# Tuning a minibinder against a Shewanella KfrA domain protein

The target is a KfrA N-terminal DNA-binding domain-containing protein from an unclassified Shewanella, and the sequence used may be just one domain of it.

Target sequence: MSPLEQVINQACLLHQAGKTPSLALLKAKIKMPMPVLVKGLQAFKQLASDEITSRAQIPSAPQINPIEAAPTQSLELQIAELQQQQLAMTTMIEQLTQRITELEQRA

Starting binder: NRLRERLRRLWRGNESLRDMFAELEEAVDAVEASSSSSSSSAISRIRRGSTAMQRMYERNQRDFASLKAALS

The predicted pose of the binder on its target:
Amino acid sequence: MSPLEQVINQACLLHQAGKTPSLALLKAKIKMPMPVLVKGLQAFKQLASDEITSRAQIPSAPQINPIEAAPTQSLELQIAELQQQQLAMTTMIEQLTQRITELEQRA
Amino acid sequence: NRLRERLRRLWRGNESLRDMFAELEEAVDAVEASSSSSSSSAISRIRRGSTAMQRMYERNQRDFASLKAALS
């Protein structure tokens, strides 16, 4: 995924969270050069609503919400999300551990 | 009420684990791209970081299992 696309997706996530995407917020969330942030924010402003929603579904990282912020969220839903996150982390950790082992054996 | 606090702690713990993973993955990427002999000290730091990450992962799993038991 290109750096520009990453900035656009982050802006979409901020917008869906109810925040106004700005250079300050984007800089706080993404470690990118200022020109990339400017271009991404500009491109975000040209997106249609439908595309903004679609891009918010393909984030670089899952959105983490405060558990008690949503009165419609049940404990069962929050637990299911945590379980999904732990399963995803398990796979990622196993793969990284294998890469580390290979590095240690390489000389 | 207390269960909600424990859920919040689990979310924060997963966030910290993701941060550790990202730093470790970046270090591994850098060593994989390098063929220099300076990789030895970087690999040692990566292994120690991996151990710390695994300990945090185990703690998060233990806290999650405890929470599920409290809900039953």
């Amino acid at each position: 995924m290109s750096p520009l696309e990453q900035v656009i997706n982050q802006a979409c996530l901020l917008h869906q969270a109810g925040k106004t995407p700005s250079l300050a917020l984007l800089k706080a969330k993404i470690k990118m050069p200022m020109p990339v942030l400017v271009k991404g924010l500009q491109a975000f402003k040209q997106l249609a609503s439908d595309e903004i929603t679609s891009r918010a579904q393909i984030p670089s990282a899952p959105q983490i919400n405060p558990i008690e912020a949503a009165p419609t969220q049940s404990l069962e839903l929050q637990i299911a999300e945590l379980q999904q996150q732990q399963l995803a982390m398990t796979t990622m950790i196993e793969q990284l551990t294998q890469r580390i082992t290979e590095l240690e054996q390489r000389a | 009420n207390r269960l909600r606090e424990r859920l919040r702690r689990l979310w924060r713990g997963n966030e910290s684990l993701r941060d550790m993973f990202a730093e470790l993955e970046e270090a591994v990427d850098a060593v994989e791209a390098s063929s220099s002999s300076s990789s030895s000290s970087a690999i040692s730091r990566i292994r120690r970081g991996s151990t710390a990450m695994q300990r945090m992962y185990e703690r998060n799993q233990r806290d999650f299992a405890s929470l599920k038991a409290a809900l039953s």

The starting design is a 72-residue minibinder whose two helices lie along a long helix of the target. Binder residues Leu7, Trp11, Phe21 and Val28 on the first helix, and Ile43, Tyr57 and Phe64 on the second, cover a largely hydrophobic stripe running from target Leu75 to Leu103. Beside it, binder Glu25, Asp29 and Glu32 form salt bridges with target Arg99.

All structures here are models, and every effect on binding is a prediction drawn from them. Each mutant is built on the best design so far and compared with it.

## Q61R

Q61R is predicted to leave the stability of the complex about the same. On the binder's second helix, Gln61 only grazes target Gln86, and arginine does likewise. The added charge finds no partner, and the starting design stays.

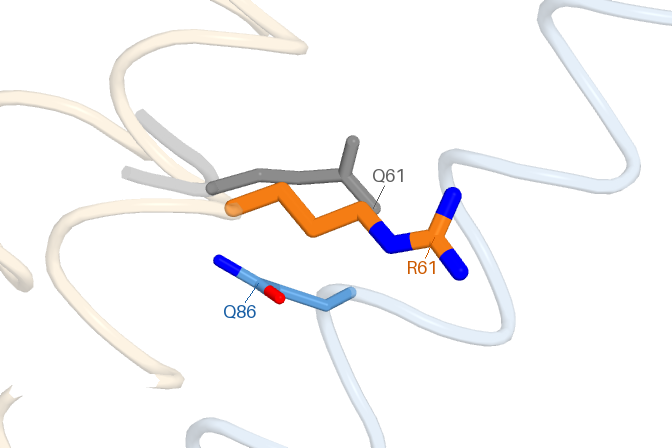
Q61R beside target Gln86, with the old side chain in gray, the new one in orange and target residues in blue. Dashes in these pictures mark polar contacts in a single prediction; the description keeps to bonds found in a majority of the models.

## F21Y

Predicted stability hardly moves with F21Y. Either ring rests against target Met89, Met92, Ile93 and Leu96, so this greasy patch seems to tolerate a hydroxyl without rewarding it. Phe21 is retained.

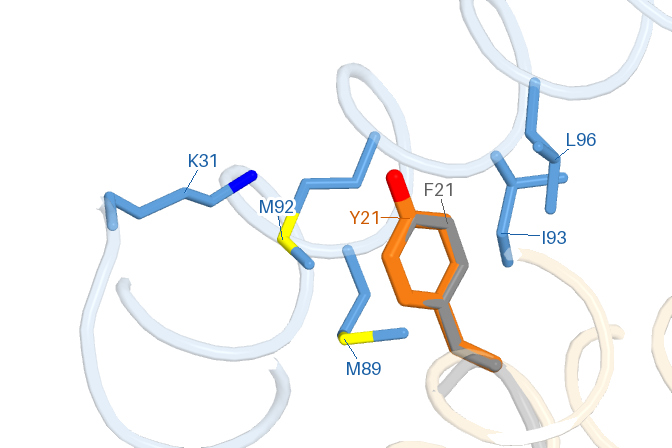
F21Y with target Lys31, Met89, Met92, Ile93 and Leu96, the old binder overlaid on the new pose.

## V28P/E32K/Y57M

This mutant is predicted to destabilize the complex and is discarded. It cannot be placed reliably on the target, so its contacts are unknown.

Previously, binder Val28 touched target Leu96, Arg99, Ile100 and Leu103, Glu32 paired with target Arg99, and Tyr57 hydrogen-bonded to target Thr90. Proline can disrupt a helix, lysine could repel Arg99, and methionine lacks the hydroxyl. Any of these might contribute.

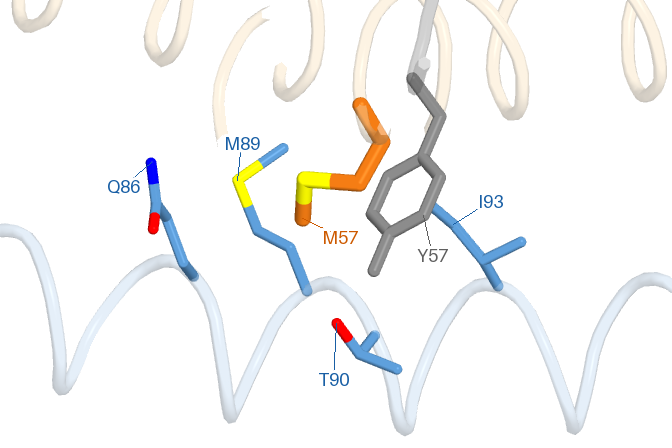
Y57M with target Gln86, Met89, Thr90 and Ile93.

## V28T

V28T is predicted to have little effect on stability. Threonine, shaped like valine but more polar, keeps contact with target Leu96 and Arg99 while losing Ile100 and Leu103. Those lost contacts apparently matter little here, but nothing is gained and Val28 stays.

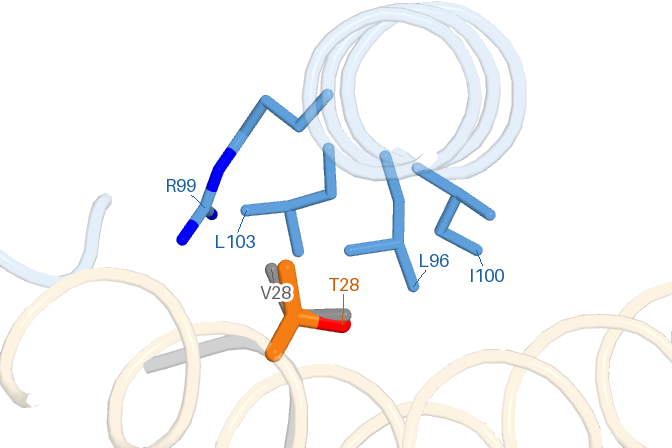
V28T with target Leu96, Arg99, Ile100 and Leu103, the old binder overlaid on the new pose.

## D29E

With D29E, the modeled complex is about as stable as before. The longer side chain gives up the salt bridge to target Arg99, perhaps cheaply because binder Glu25 and Glu32 also pair with that arginine. The change is not adopted.

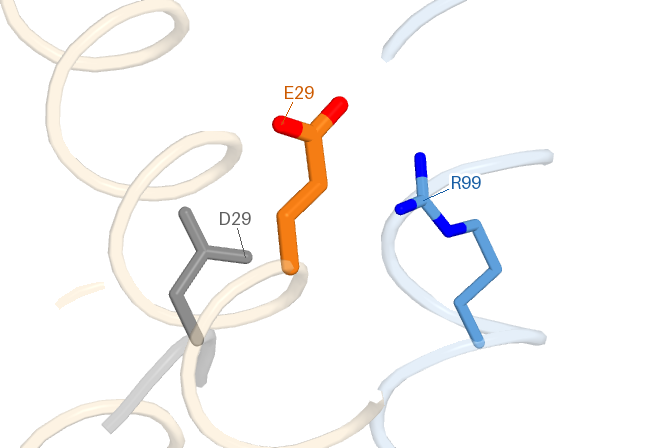
D29E beside target Arg99.

## V31A/S50L/Y57H

Together, these changes are predicted to stabilize the complex, and the mutant becomes the best design so far.

On the first helix, Ala31 still touches target Leu103, although the backbone hydrogen bond to target Arg106 disappears. On the second, Ser50 scarcely reached target Thr97 and Ile100, whereas leucine settles against both. His57 preserves tyrosine's hydrogen bond to target Thr90 and its contact with Ile93, and also meets Gln86 and Met89. Fuller packing is a plausible explanation, but no single change can be credited.

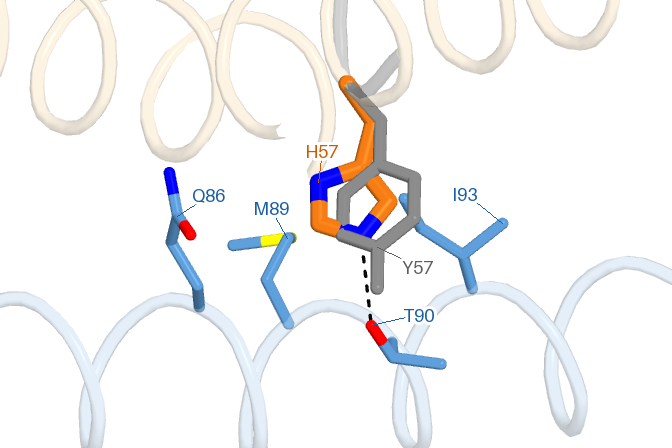
Y57H with target Gln86, Met89, Thr90 and Ile93, the old binder overlaid on the new pose.

## F64T

F64T is predicted to stabilize the complex further and is carried forward. Phe64, on the second helix, lay against target Ile79, Leu82, Gln83 and Gln86. Threonine loses Ile79 but keeps Leu82 and Gln83, and it hydrogen-bonds to Gln86.

Nearby, binder His57 gains a hydrogen bond to the Gln86 backbone, and binder Gln61 moves against the same residue. A small polar side chain may suit this glutamine-rich stretch better than a bulky ring.

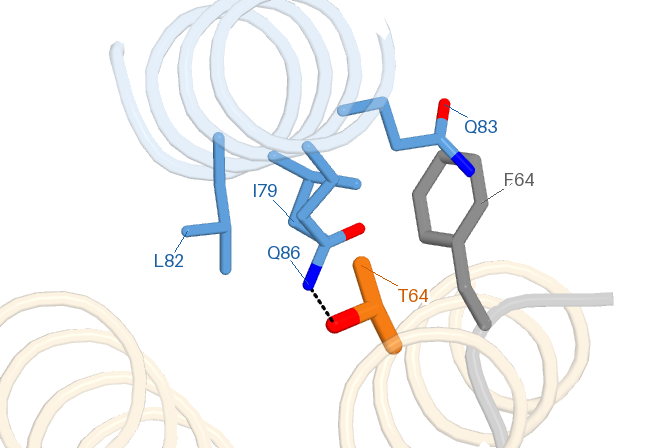
F64T with target Ile79, Leu82, Gln83 and Gln86.

## R18Y

The models predict that R18Y strongly stabilizes the complex, making this mutant the best design so far.

Arg18, on the first helix, touched only target Met89. Tyrosine keeps that contact, adds Met92 and hydrogen-bonds to the backbone of target Gln85. It also reaches Met34, Pro35 and Val38, in the target's N-terminal region. Binder Glu15 and Asp19 now form salt bridges with target Lys27, while binder Phe21 trades target Ile93 for Val38.

The likely lesson is that a ring wedged between two hydrophobic parts of the target can extend the interface and bring its neighbors into play.

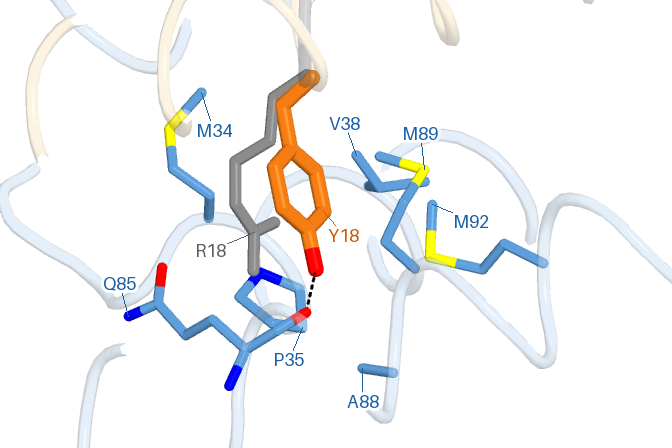
R18Y with target Met34, Pro35, Val38, Gln85, Ala88, Met89 and Met92, the old binder overlaid on the new pose.

## N14Q/E15D/M53L

Substantial destabilization is predicted for this mutant, which is dropped. Gln14 still touches target Leu82 but loses asparagine's hydrogen bond to Gln85. The shorter Asp15 no longer forms a salt bridge with target Lys27. Leu53 meets target Ile93 just as methionine did.

Binder Tyr18 also slips off target Pro35, and Phe21 off Val38. Side-chain length may matter for these polar contacts, though the effects of the changes cannot be separated.

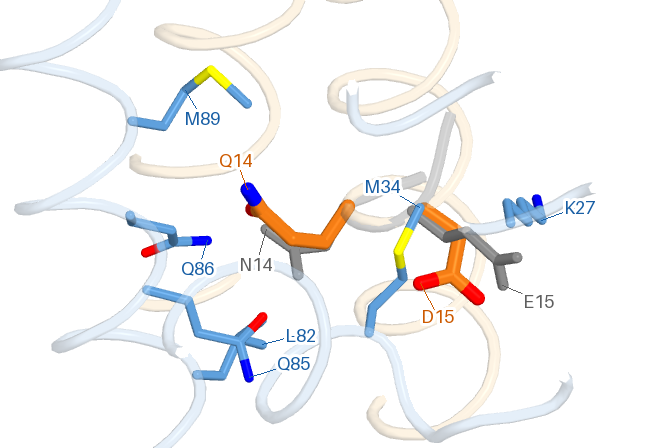
N14Q/E15D with target Lys27, Met34, Leu82, Gln85, Gln86 and Met89.

## W11R

W11R is predicted to destabilize the complex severely. Trp11, on the first helix, spans target Glu81, Leu82 and Gln85. Arginine leaves all of them and hydrogen-bonds to target Gln78 instead, which seems a poor substitute for a broad ring. Tryptophan stays.

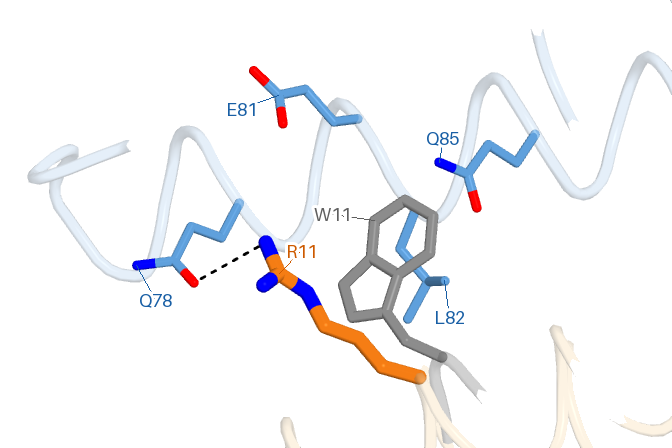
W11R with target Gln78, Glu81, Leu82 and Gln85.

## W11L

A large predicted loss of stability also follows W11L, so it is not kept. Leucine reaches only target Leu82, and binder Asp19 and Phe21 lose their contacts with target Lys27 and Val38. Taken with W11R, this suggests that the site needs tryptophan's wide, flat surface and that hydrophobicity alone is insufficient.

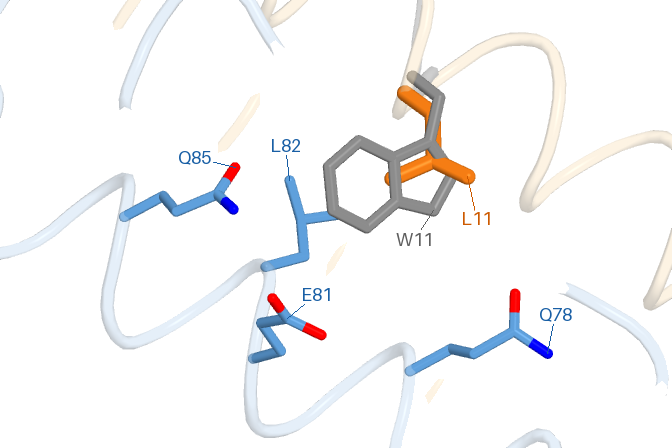
W11L with target Gln78, Glu81, Leu82 and Gln85.

## F21V/H57N/Q61K

This combination is predicted to destabilize the complex greatly and is set aside. Val21 touches target Met89 and Ile93 but gives up Val38, Met92 and Leu96. Asn57 retains histidine's hydrogen bonds yet loses its packing against target Gln86 and Ile93. Lys61 stays beside Gln86 and adds a hydrogen bond to target Thr90.

The loss of ring surface may outweigh the added polar contact, although no change is tested alone.

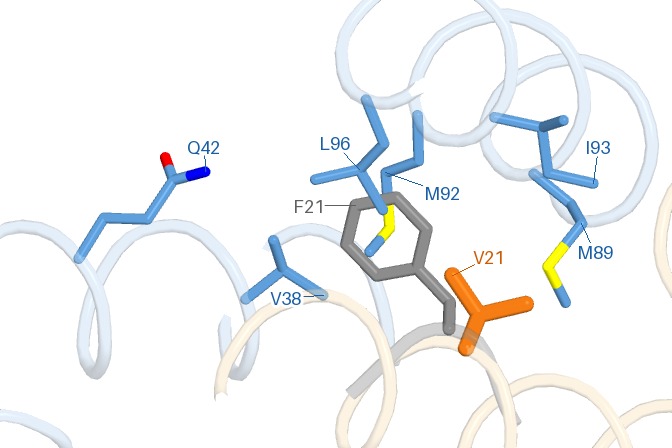
F21V with target Val38, Gln42, Met89, Met92, Ile93 and Leu96.

## I46L

No appreciable change in stability is predicted for I46L. Both isomers contact target Ile100 from the second helix, so the exact branching appears unimportant. Ile46 remains.

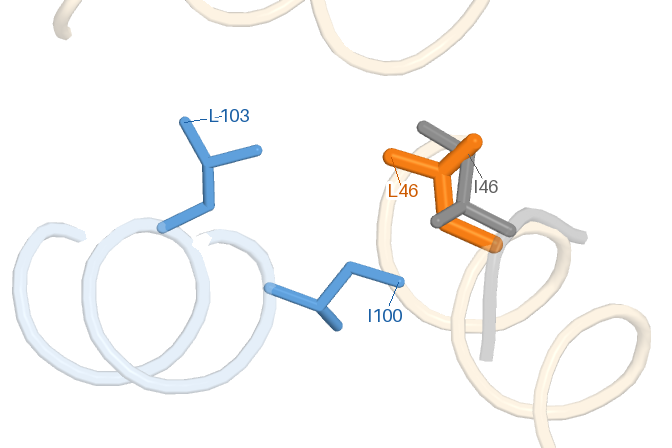
I46L with target Ile100 and Leu103.

## L17M/F21Q/L71V

These changes are predicted to destabilize the complex sharply and are not adopted. Met17 keeps leucine's contact with target Met89, and Val71 keeps target Leu75 and Ile79 while adding Glu76. Gln21 holds on to target Met89 and Met92 but loses Val38 and Leu96.

Placing a polar amide in that hydrophobic patch is a reasonable suspect, given the earlier results with tyrosine and valine. The accompanying changes leave this unproven.

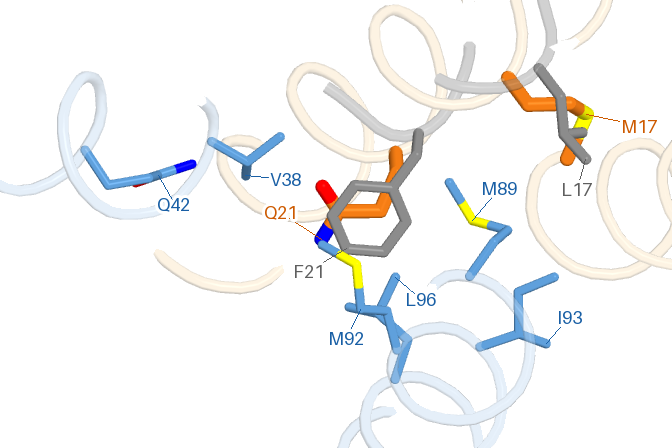
L17M/F21Q with target Val38, Gln42, Met89, Met92, Ile93 and Leu96.

## E25R

For E25R, the prediction is a much less stable complex, and glutamate is retained. In the best design so far, Glu25 on the first helix hydrogen-bonds to target Gln42, forms a salt bridge with Arg99 and leans on Leu96. Arginine keeps only the Leu96 contact. Reversing the charge probably turns attraction to Arg99 into repulsion.

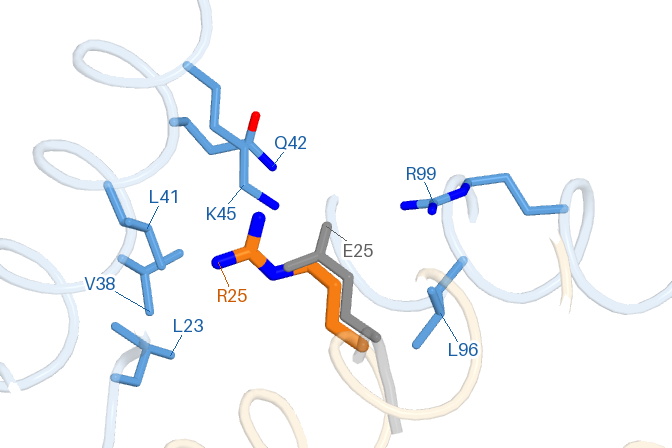
E25R with target Leu23, Val38, Leu41, Gln42, Lys45, Leu96 and Arg99.

## E32L

E32L is predicted to neither stabilize nor destabilize the complex noticeably. Leucine loses the salt bridge to target Arg99 but still touches Leu103. This bridge, near the end of the first helix, looks dispensable while the neighboring acids remain. The change is not carried forward.

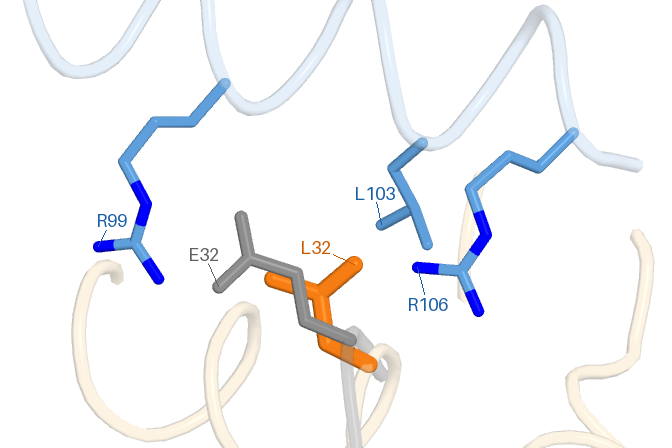
E32L with target Arg99, Leu103 and Arg106.

## The final design

The best design overall carries R18Y/V31A/S50L/Y57H/F64T. It is predicted to form a far more stable complex than the starting design, and its interface is modeled with confidence.

Final binder: NRLRERLRRLWRGNESLYDMFAELEEAVDAAEASSSSSSSSAISRIRRGLTAMQRMHERNQRDTASLKAALS

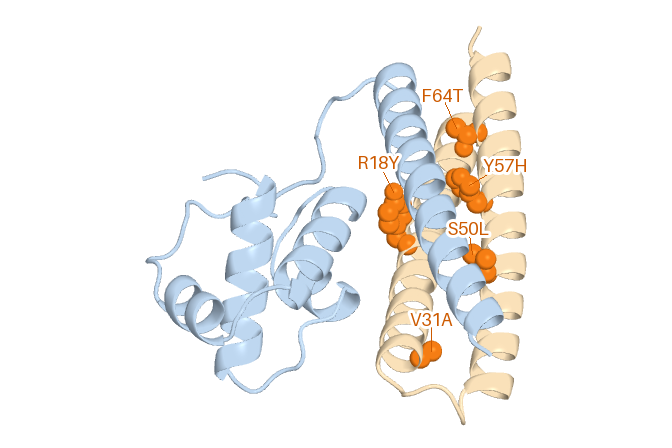
The whole final complex, with the target in pale blue, the binder in pale orange and side chains that differ from the start as orange spheres.

## What this target wants from a binder

The predictions favor a binder that covers the target's long helix and also reaches its N-terminal region. Large rings on the binder's first helix appear central: Trp11 over target Glu81, Leu82 and Gln85, and Tyr18 between target Met34, Pro35, Val38, Met89 and Met92. An aromatic residue at binder position 21 also seems preferred, although the evidence against replacing the ring comes from combined changes.

On the second helix, the models favor a small hydrogen-bonding threonine at position 64, facing target Gln86. Leu50 against target Ile100 and His57 beside Thr90 are supported only as a group with Ala31.

Among the polar contacts, the predictions favor binder Glu25 between target Gln42 and Arg99 and, less certainly, Asn14 at target Gln85 and Glu15 at target Lys27. Binder positions 28, 29, 32, 46 and 61 each tolerate the single change tried there. The models argue against losing the tryptophan at position 11 or placing a positive charge at 25, and they suggest caution with small or polar replacements for the ring at 21.